# Antibody mutations against a Klebsiella/Raoultella prophage protein

The target, a prophage protein from the Klebsiella/Raoultella group: MNTEYFNGLKAGFKGAPLDAENAIFPVVDMINAASFLLRTAGRHETGMILLEIAEEYASLVAENINRGDTEAHDE

The starting Fv, with VH and VL each numbered sequentially: VH: EVQLVESGGGVVQPGGSLRLSCVASGFTFSYYSMNWVRQAPGKGLEWVAFVYYVVDLKYYAESVRGRFTISRDDSKNTVFLQMDSLRPEDTAIYYCAKGAGGYYQMLRGLALDHWGQGTLVTVSS VL: QSALTQPASVSGSPGQSITISCTGTTSDIGGDGYVSWYQQHPGKAPKAIIFDNSKRPSGISNRFSGSKFGNTASLTISGLQAEDEADYYCAALGGEFTLLFGGGTKVTVL

Predicted structure:
Amino acid sequence: MNTEYFNGLKAGFKGAPLDAENAIFPVVDMINAASFLLRTAGRHETGMILLEIAEEYASLVAENINRGDTEAHDE
Amino acid sequence: EVQLVESGGGVVQPGGSLRLSCVASGFTFSYYSMNWVRQAPGKGLEWVAFVYYVVDLKYYAESVRGRFTISRDDSKNTVFLQMDSLRPEDTAIYYCAKGAGGYYQMLRGLALDHWGQGTLVTVSS
Amino acid sequence: QSALTQPASVSGSPGQSITISCTGTTSDIGGDGYVSWYQQHPGKAPKAIIFDNSKRPSGISNRFSGSKFGNTASLTISGLQAEDEADYYCAALGGEFTLLFGGGTKVTVL
Repeated sequence: MNTEYFNGLKAGFKGAPLDAENAIFPVVDMINAASFLLRTAGRHETGMILLEIAEEYASLVAENINRGDTEAHDE
Repeated sequence: EVQLVESGGGVVQPGGSLRLSCVASGFTFSYYSMNWVRQAPGKGLEWVAFVYYVVDLKYYAESVRGRFTISRDDSKNTVFLQMDSLRPEDTAIYYCAKGAGGYYQMLRGLALDHWGQGTLVTVSS
Repeated sequence: QSALTQPASVSGSPGQSITISCTGTTSDIGGDGYVSWYQQHPGKAPKAIIFDNSKRPSGISNRFSGSKFGNTASLTISGLQAEDEADYYCAALGGEFTLLFGGGTKVTVL
């Protein structure tokens, strides 16, 4: 993930937790909700949108951890 | 101790507007979904609106959709309910309620684990 | 979307057990649905007593228990006490990420 895209995601999720321990809860919550919508007649499009949001947030959290791990290693 | 304090209720004429506020304390506000629930005099509970905490997802009861807007300001630990085009049937005590948190806030009929004292809205001609 | 169905009233004597039903559909209570229950004394705000079908929040007596079978959730109050006299509401997530409340049940302790 390039830095410009990473910073864009961070801005879109401002105020949301970026540490794994706290971020896992909204990730699971959004995935469970998306899964429900995708199985519900007439809700497929909304389910896909929510799944994309969950994927973007999870990717942001993973990248934040990876950049933090790399940064701590360099010290 | 979790505390939720609603304000902004009052008496308005039909077609009027009110803005309710709910100031939260005793928890990390930005980590929890927030709700408004109302109760008409002598009637049961009616869920009104929900706002998610990770992203600006908002859901409304059909009875208020298009007239009411929920919003939050995490820097002020405050959730709002903007009520426009008010009708006599909107007369109720309006409660602010906190979701219990965790990963079930959208699917599992979230436990509204803390409630404010309510603020009275009266819409009369 | 119709409200969840509860009996209007239930009564019992001190020390007895009572059960309040909450009936919905496969799209709210049934299947993967989760039910919560709220107690409201007159003039007071509601208080959560059961969430996730059967879990009690901290500070709630184990005299309160919740269960679910099919499209019906149940709240059982064992060892009924005068302070249990209140209105009780079930709630479940509706099919559009809305919360549905039951109509409420008045519990009277005789």

Every structure and outcome here is a computed prediction, untested by experiment.

## Round 1: VH Y103S + Y104H + M106F, VL F97W

Q: VH Tyr103 packs against target Phe25 and Val28, VH Tyr104 grazes Asp29, VH Met106 contacts Asp29 and Ala33, and VL Phe97 contacts Ala33 and Leu37. Is this variant predicted to bind more strongly?

A: Yes, and it becomes the baseline. The pose shifts. VH Phe106 keeps a backbone hydrogen bond to target Asp29 and covers Ala33, Leu37, Thr46 and Leu50. VH His104 meets target Asn32, VH Ser103 lacks steady contact, and VL Trp97 only brushes the target. Broader nonpolar packing may help, but no mutation is isolated.

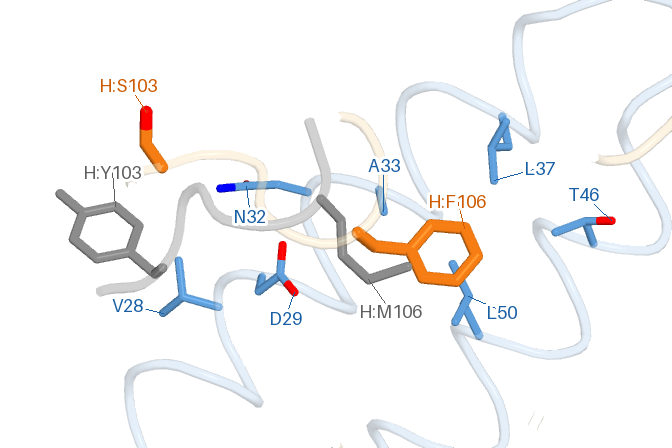
VH M106F + Y103S near target Asp29, Ala33 and Leu50, with old side chains gray, new ones orange and target residues blue. Only one of the repeated predictions is pictured each time, with dashes for its possible hydrogen bonds; the text follows the consensus of the predictions, so the two can differ.

## Round 2: VH V54L

Q: Val54, in CDR-H2, rests on target Phe13, Pro26 and Met30. Does leucine improve or worsen predicted binding?

A: It improves it and is carried forward. Leu54 contacts target Phe13, Met30 and Tyr57. Its extra reach probably fills this hydrophobic patch better, although VH Tyr52 and Tyr53 lose hydrogen bonds to target Asp29.

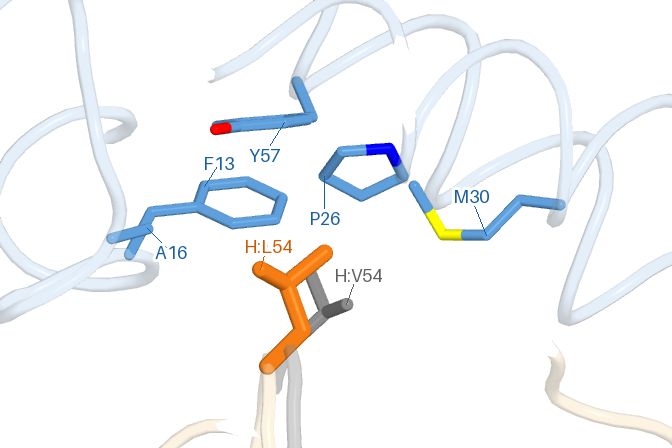
VH V54L with target Phe13, Met30 and Tyr57.

## Round 3: VH F106L, VL L93E

Q: VH Phe106 now covers target Ala33 and Leu50, while VL Leu93 lies against Arg43. Only predicted gains make the shortlist. Does this pair qualify?

A: No, predicted binding drops sharply, with no reliable pose. Lost ring packing or the new charge could be responsible.

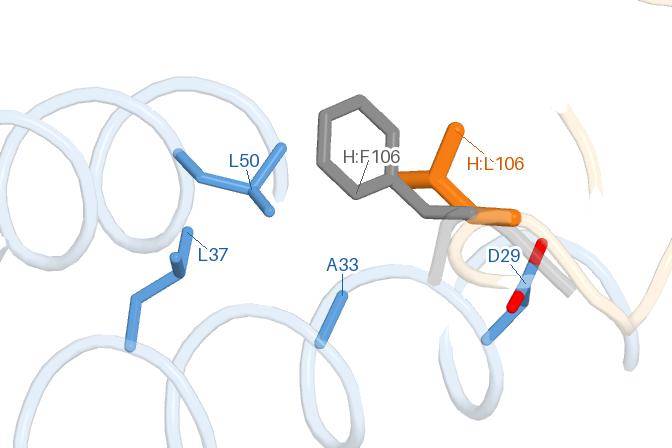
VH F106L with target Ala33 and Leu50.

## Round 4: VH Q105E, VL E96Y

Q: VH Gln105 hydrogen-bonds to target Asp29 through its backbone. VL Glu96 hydrogen-bonds to target Thr46 and packs against Arg43 and Glu45. Is stronger binding predicted?

A: No, far weaker, and the placement is uncertain. An acid near target Asp29 may be repelled, and tyrosine may not reproduce the Thr46 bonds.

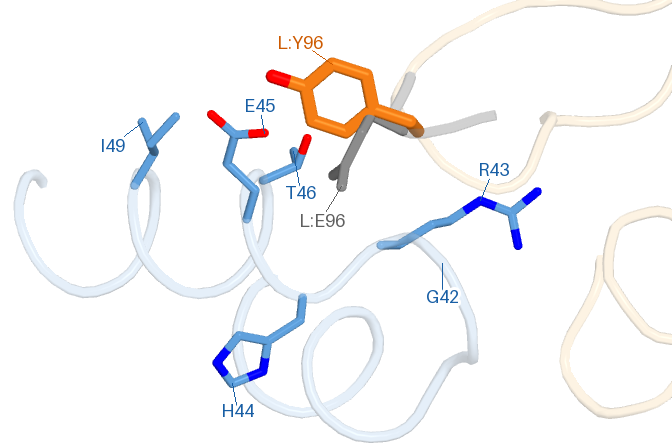
VL E96Y, overlaid on the baseline pose, with target Arg43, Glu45 and Thr46.

## Round 5: VL E96D

Q: Glu96, in CDR-L3, bonds to both the backbone and side chain of target Thr46, despite the like-charged Glu45 nearby. Does aspartate help or hurt predicted binding?

A: It hurts greatly, leaving no dependable pose. The charge is unchanged, so the shorter side chain probably cannot reach those partners.

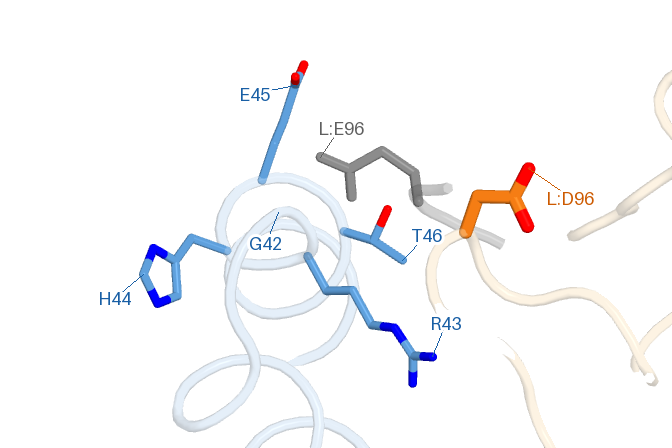
VL E96D with target Glu45 and Thr46.

## Round 6: VH Y59S, VL G94R

Q: VH Tyr59 hydrogen-bonds to target Thr46, and VL Gly94 skims Arg43. Does this pair earn a place by raising predicted binding?

A: No, it falls steeply and the docking is unresolved. Serine may be too short, or the new arginine may repel target Arg43.

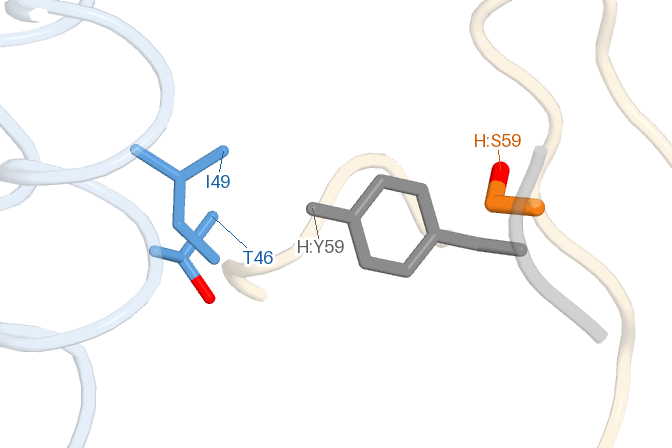
VH Y59S with target Thr46 and Ile49.

## Round 7: VH L57G

Q: Leu57, in CDR-H2, lightly touches target Ile49 and Ile53. Is the glycine variant expected to bind more strongly?

A: No, much more weakly, with no settled pose. Such light contacts hardly explain this; glycine may loosen the loop.

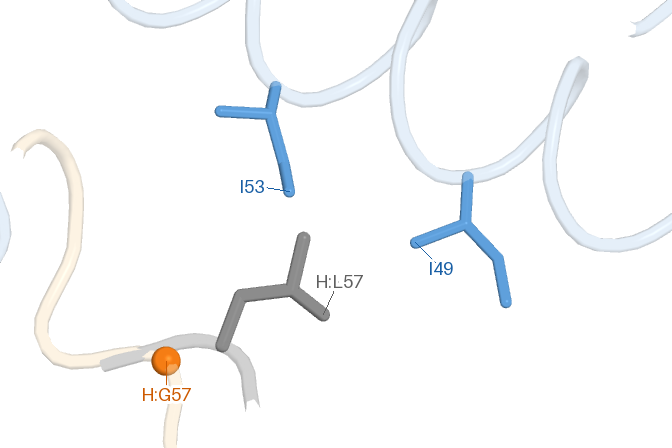
VH L57G with target Ile49 and Ile53.

## Round 8: VH H104Y + F106W, VL D32F + Y34W

Q: VH His104 rests on target Phe25, VH Phe106 on Ala33 and Leu50, and VL Asp32 and Tyr34 on Phe36. Is modelled binding better or worse?

A: Far worse, and no convincing complex forms. Four larger side chains may overcrowd the interface.

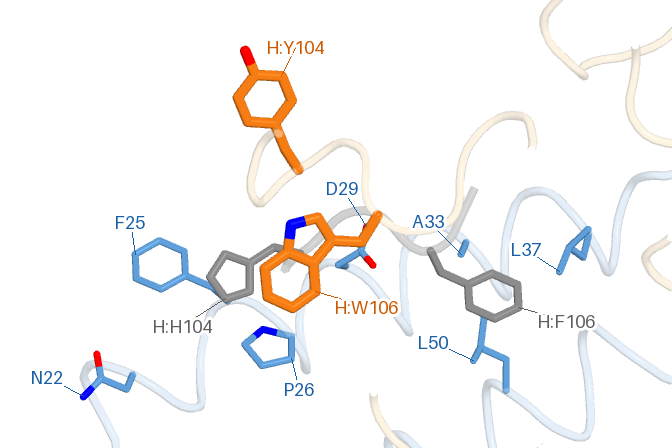
VH F106W + H104Y, overlaid on the baseline pose, with target Phe25, Ala33 and Leu50.

## Round 9: VH V55L, VL G94H

Q: VH Val55 packs against target Phe13 and Ile53, and VL Gly94 skims Arg43. Does this variant qualify as a predicted gain?

A: No, it is a large loss. Both new residues keep the same partners, so the contacts leave this unexplained.

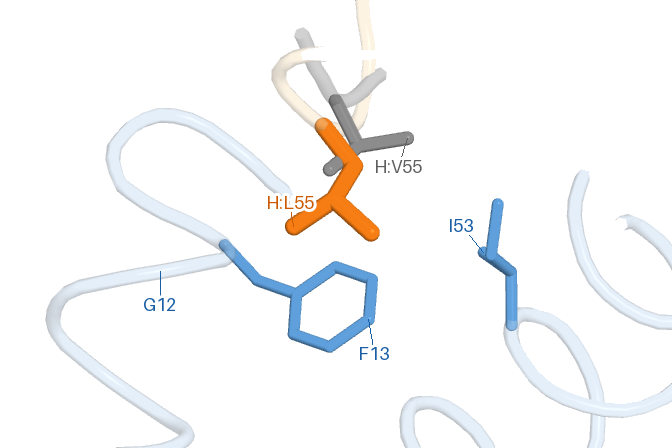
VH V55L with target Phe13 and Ile53.

## Round 10: VH F106Y, VL D32I + L93D + E96Q

Q: VH Phe106 contacts target Ala33 and Leu50, while VL Asp32, Leu93 and Glu96 contact Phe36, Arg43 and Thr46, respectively. Is tighter binding predicted?

A: No, much weaker, without a trustworthy pose. Possible causes include a hydroxyl in a nonpolar site and glutamine bonding less well to target Thr46.

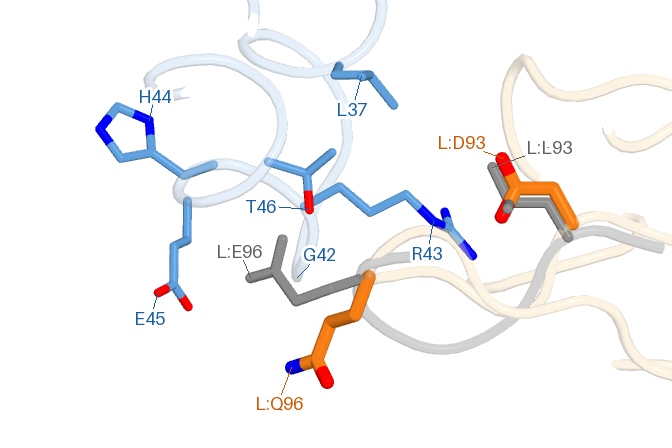
VL E96Q + L93D, overlaid on the baseline pose, with target Arg43 and Thr46.

## Round 11: VH Y53K + F106Y, VL Y34Q + G94D

Q: VH Tyr53 grazes target Pro26, and VH Phe106 covers Ala33 and Leu50. VL Tyr34 meets target Phe36, and VL Gly94 skims Arg43. Which way does predicted binding move?

A: Sharply down, with the pose undetermined. More polar side chains may suit the hydrophobic contacts poorly.

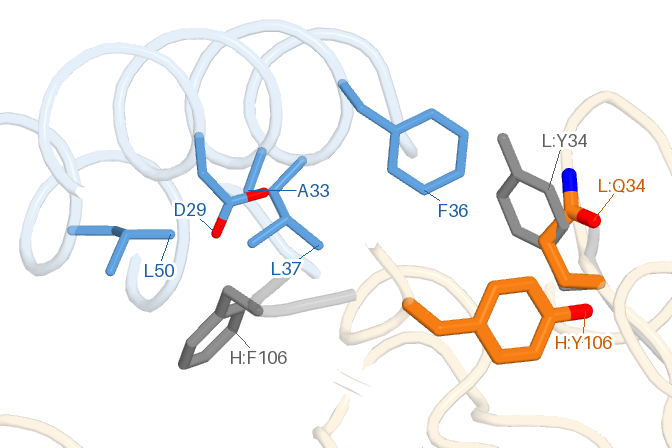
VH F106Y and VL Y34Q, overlaid on the baseline pose, with target Ala33, Phe36 and Leu50.

## Round 12: VH L54G

Q: Leu54 sits against target Phe13, Met30 and Tyr57. Does glycine make the shortlist of predicted improvements?

A: No, computed binding plunges and no reliable pose emerges. Removing the side chain probably empties the patch that leucine fills better than valine.

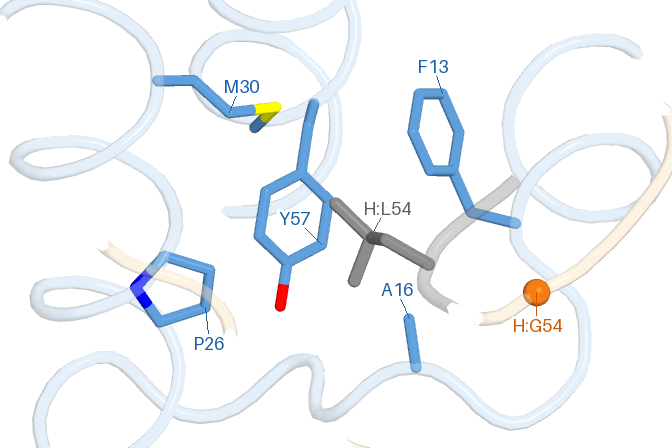
VH L54G, overlaid on the baseline pose, with target Phe13, Met30 and Tyr57.

## Round 13: VL S27R + G95I

Q: Ser27 in CDR-L1 and Gly95 in CDR-L3 each hydrogen-bond through their backbone to target Arg43. Is this variant predicted to bind more strongly?

A: Yes, and it becomes the baseline. Arg27 keeps its bond, packs against target Arg43 and hydrogen-bonds to the Ala41 backbone, while Ile95 rests on target Gly42. VL Gly94 and Glu96 gain backbone bonds to target Arg43 and Gly42, respectively. Together, the mutations probably grip this target loop more fully.

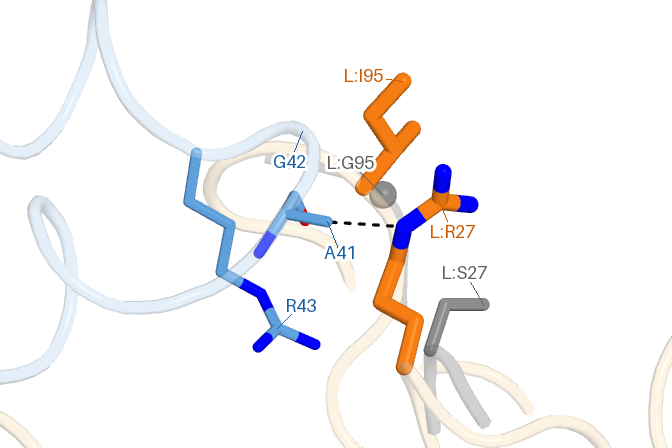
VL S27R + G95I with target Ala41, Gly42 and Arg43.

## Round 14: VH A100G + Q105Y, VL R27S + E96D

Q: VH Ala100 has no steady contact, and VH Gln105 bonds to target Asp29. VL Arg27 holds target Ala41 and Arg43, and VL Glu96 holds Gly42 and Thr46. Does predicted binding improve or worsen?

A: It worsens greatly, and the placement is unreliable. VL E96D, damaging alone in round 5, may be explanation enough.

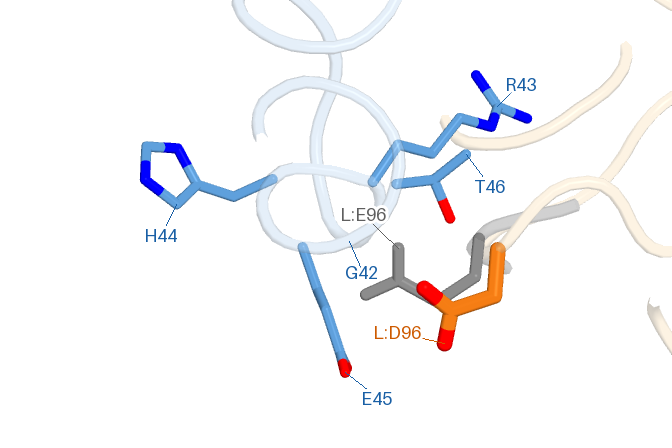
VL E96D, overlaid on the baseline pose, with target Gly42, Arg43 and Thr46.

## Round 15: VH Y52F

Q: Tyr52, in CDR-H2, packs against target Met30. Does phenylalanine qualify as a predicted gain?

A: No, predicted binding goes down. The ring contacts target Leu50 instead. The hydroxyl may help position it, though it shows no hydrogen bond to the target in the baseline.

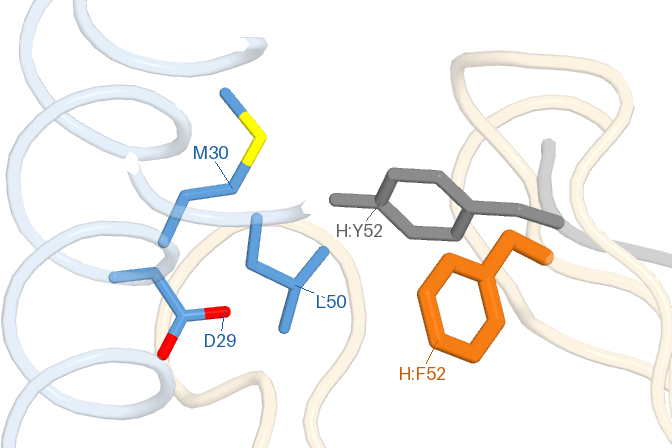
VH Y52F with target Asp29, Met30 and Leu50.

## Round 16: VH F106V, VL D32E + L93P + G94R

Q: VH Phe106 covers target Ala33 and Leu50, VL Asp32 meets Phe36, and the VL Leu93 and Gly94 backbones bond to Arg43. Is stronger binding expected?

A: No, far weaker, with no credible pose. Valine may underfill its site, and proline may distort CDR-L3.

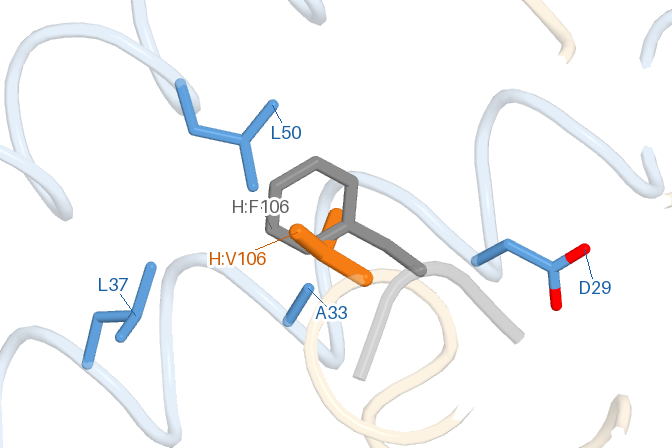
VH F106V with target Ala33, Leu37 and Leu50.

## Round 17: VH Y52P + Y59R + L107F, VL D32N

Q: VH Tyr52 touches target Met30, VH Tyr59 touches Thr46, and VH Leu107 touches Ala33 and Phe36. VL Asp32 also meets target Phe36. Does modelled binding rise or fall?

A: It falls steeply, and the docking is uncertain. Proline could disturb CDR-H2, but any of the four might contribute.

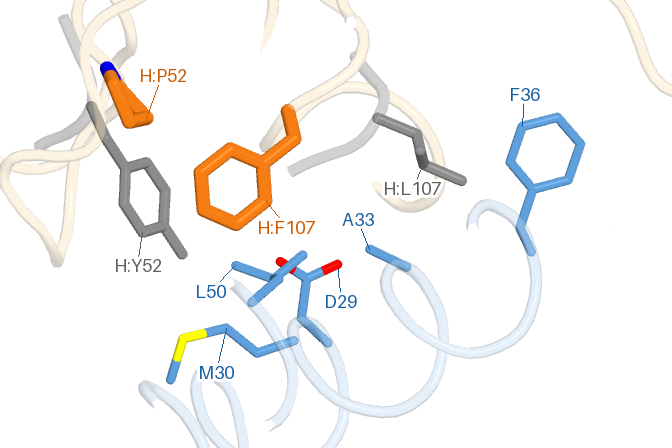
VH L107F + Y52P, overlaid on the baseline pose, with target Met30, Ala33 and Phe36.

## Round 18: VH L107F, VL Y34I

Q: VH Leu107 and VL Tyr34 both contact target Phe36, and the leucine also meets Ala33. Does this pair make the shortlist of predicted gains?

A: No, predicted binding drops greatly. VH Phe107 keeps only target Ala33, VL Ile34 still touches Phe36, and VL Arg27 stops packing against Arg43. A poorer fit around target Phe36 is plausible.

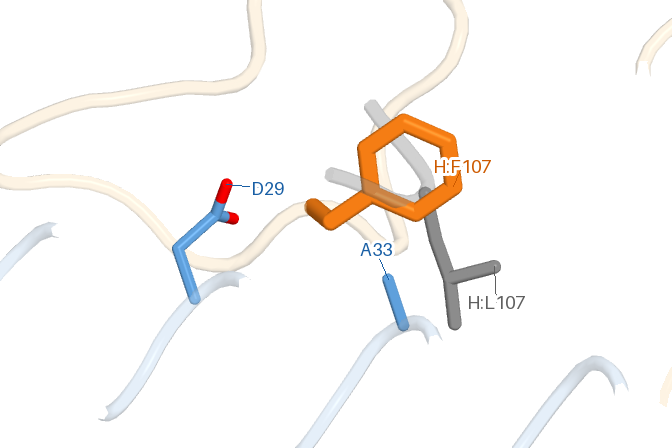
VH L107F, with the baseline binder overlaid on the new pose, near target Asp29 and Ala33.

## What the target wants

The best design comes from round 13 and carries VH V54L + Y103S + Y104H + M106F and VL S27R + G95I + F97W. It has a confidently modelled interface and is predicted to bind far better than the starting Fv.

Its sequence: VH: EVQLVESGGGVVQPGGSLRLSCVASGFTFSYYSMNWVRQAPGKGLEWVAFVYYLVDLKYYAESVRGRFTISRDDSKNTVFLQMDSLRPEDTAIYYCAKGAGGSHQFLRGLALDHWGQGTLVTVSS VL: QSALTQPASVSGSPGQSITISCTGTTRDIGGDGYVSWYQQHPGKAPKAIIFDNSKRPSGISNRFSGSKFGNTASLTISGLQAEDEADYYCAALGIEWTLLFGGGTKVTVL

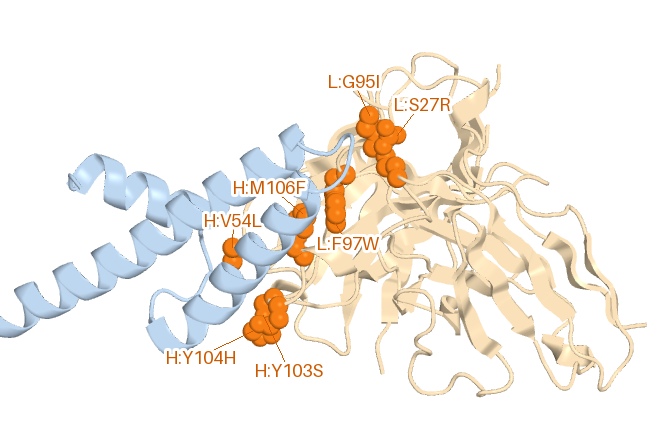
The final complex, with the target pale blue, the binder pale orange and mutated side chains as orange spheres.

On the target's helices, the predictions favor fitted hydrophobic side chains: VH Leu54 against Phe13, Met30 and Tyr57, VH Val55 and Leu57 against Ile53, and VH Tyr52 against Met30. VH Phe106 covers target Ala33 and Leu50, while VH Leu107 and VL Tyr34 meet Phe36, although the support for these three comes from combined mutations.

The favored polar contacts run from the VH 105 and 106 backbones to target Asp29, and from VL Glu96 to Thr46. VL Arg27 and Ile95, tested as a pair, engage the target's Ala41 to Arg43 loop.

The predictions argue most directly against glycine at VH 54 or 57, phenylalanine at VH 52 and aspartate at VL 96. Every combination replacing VH Phe106 or VL Gly94 also fares far worse, though neither position is tested alone.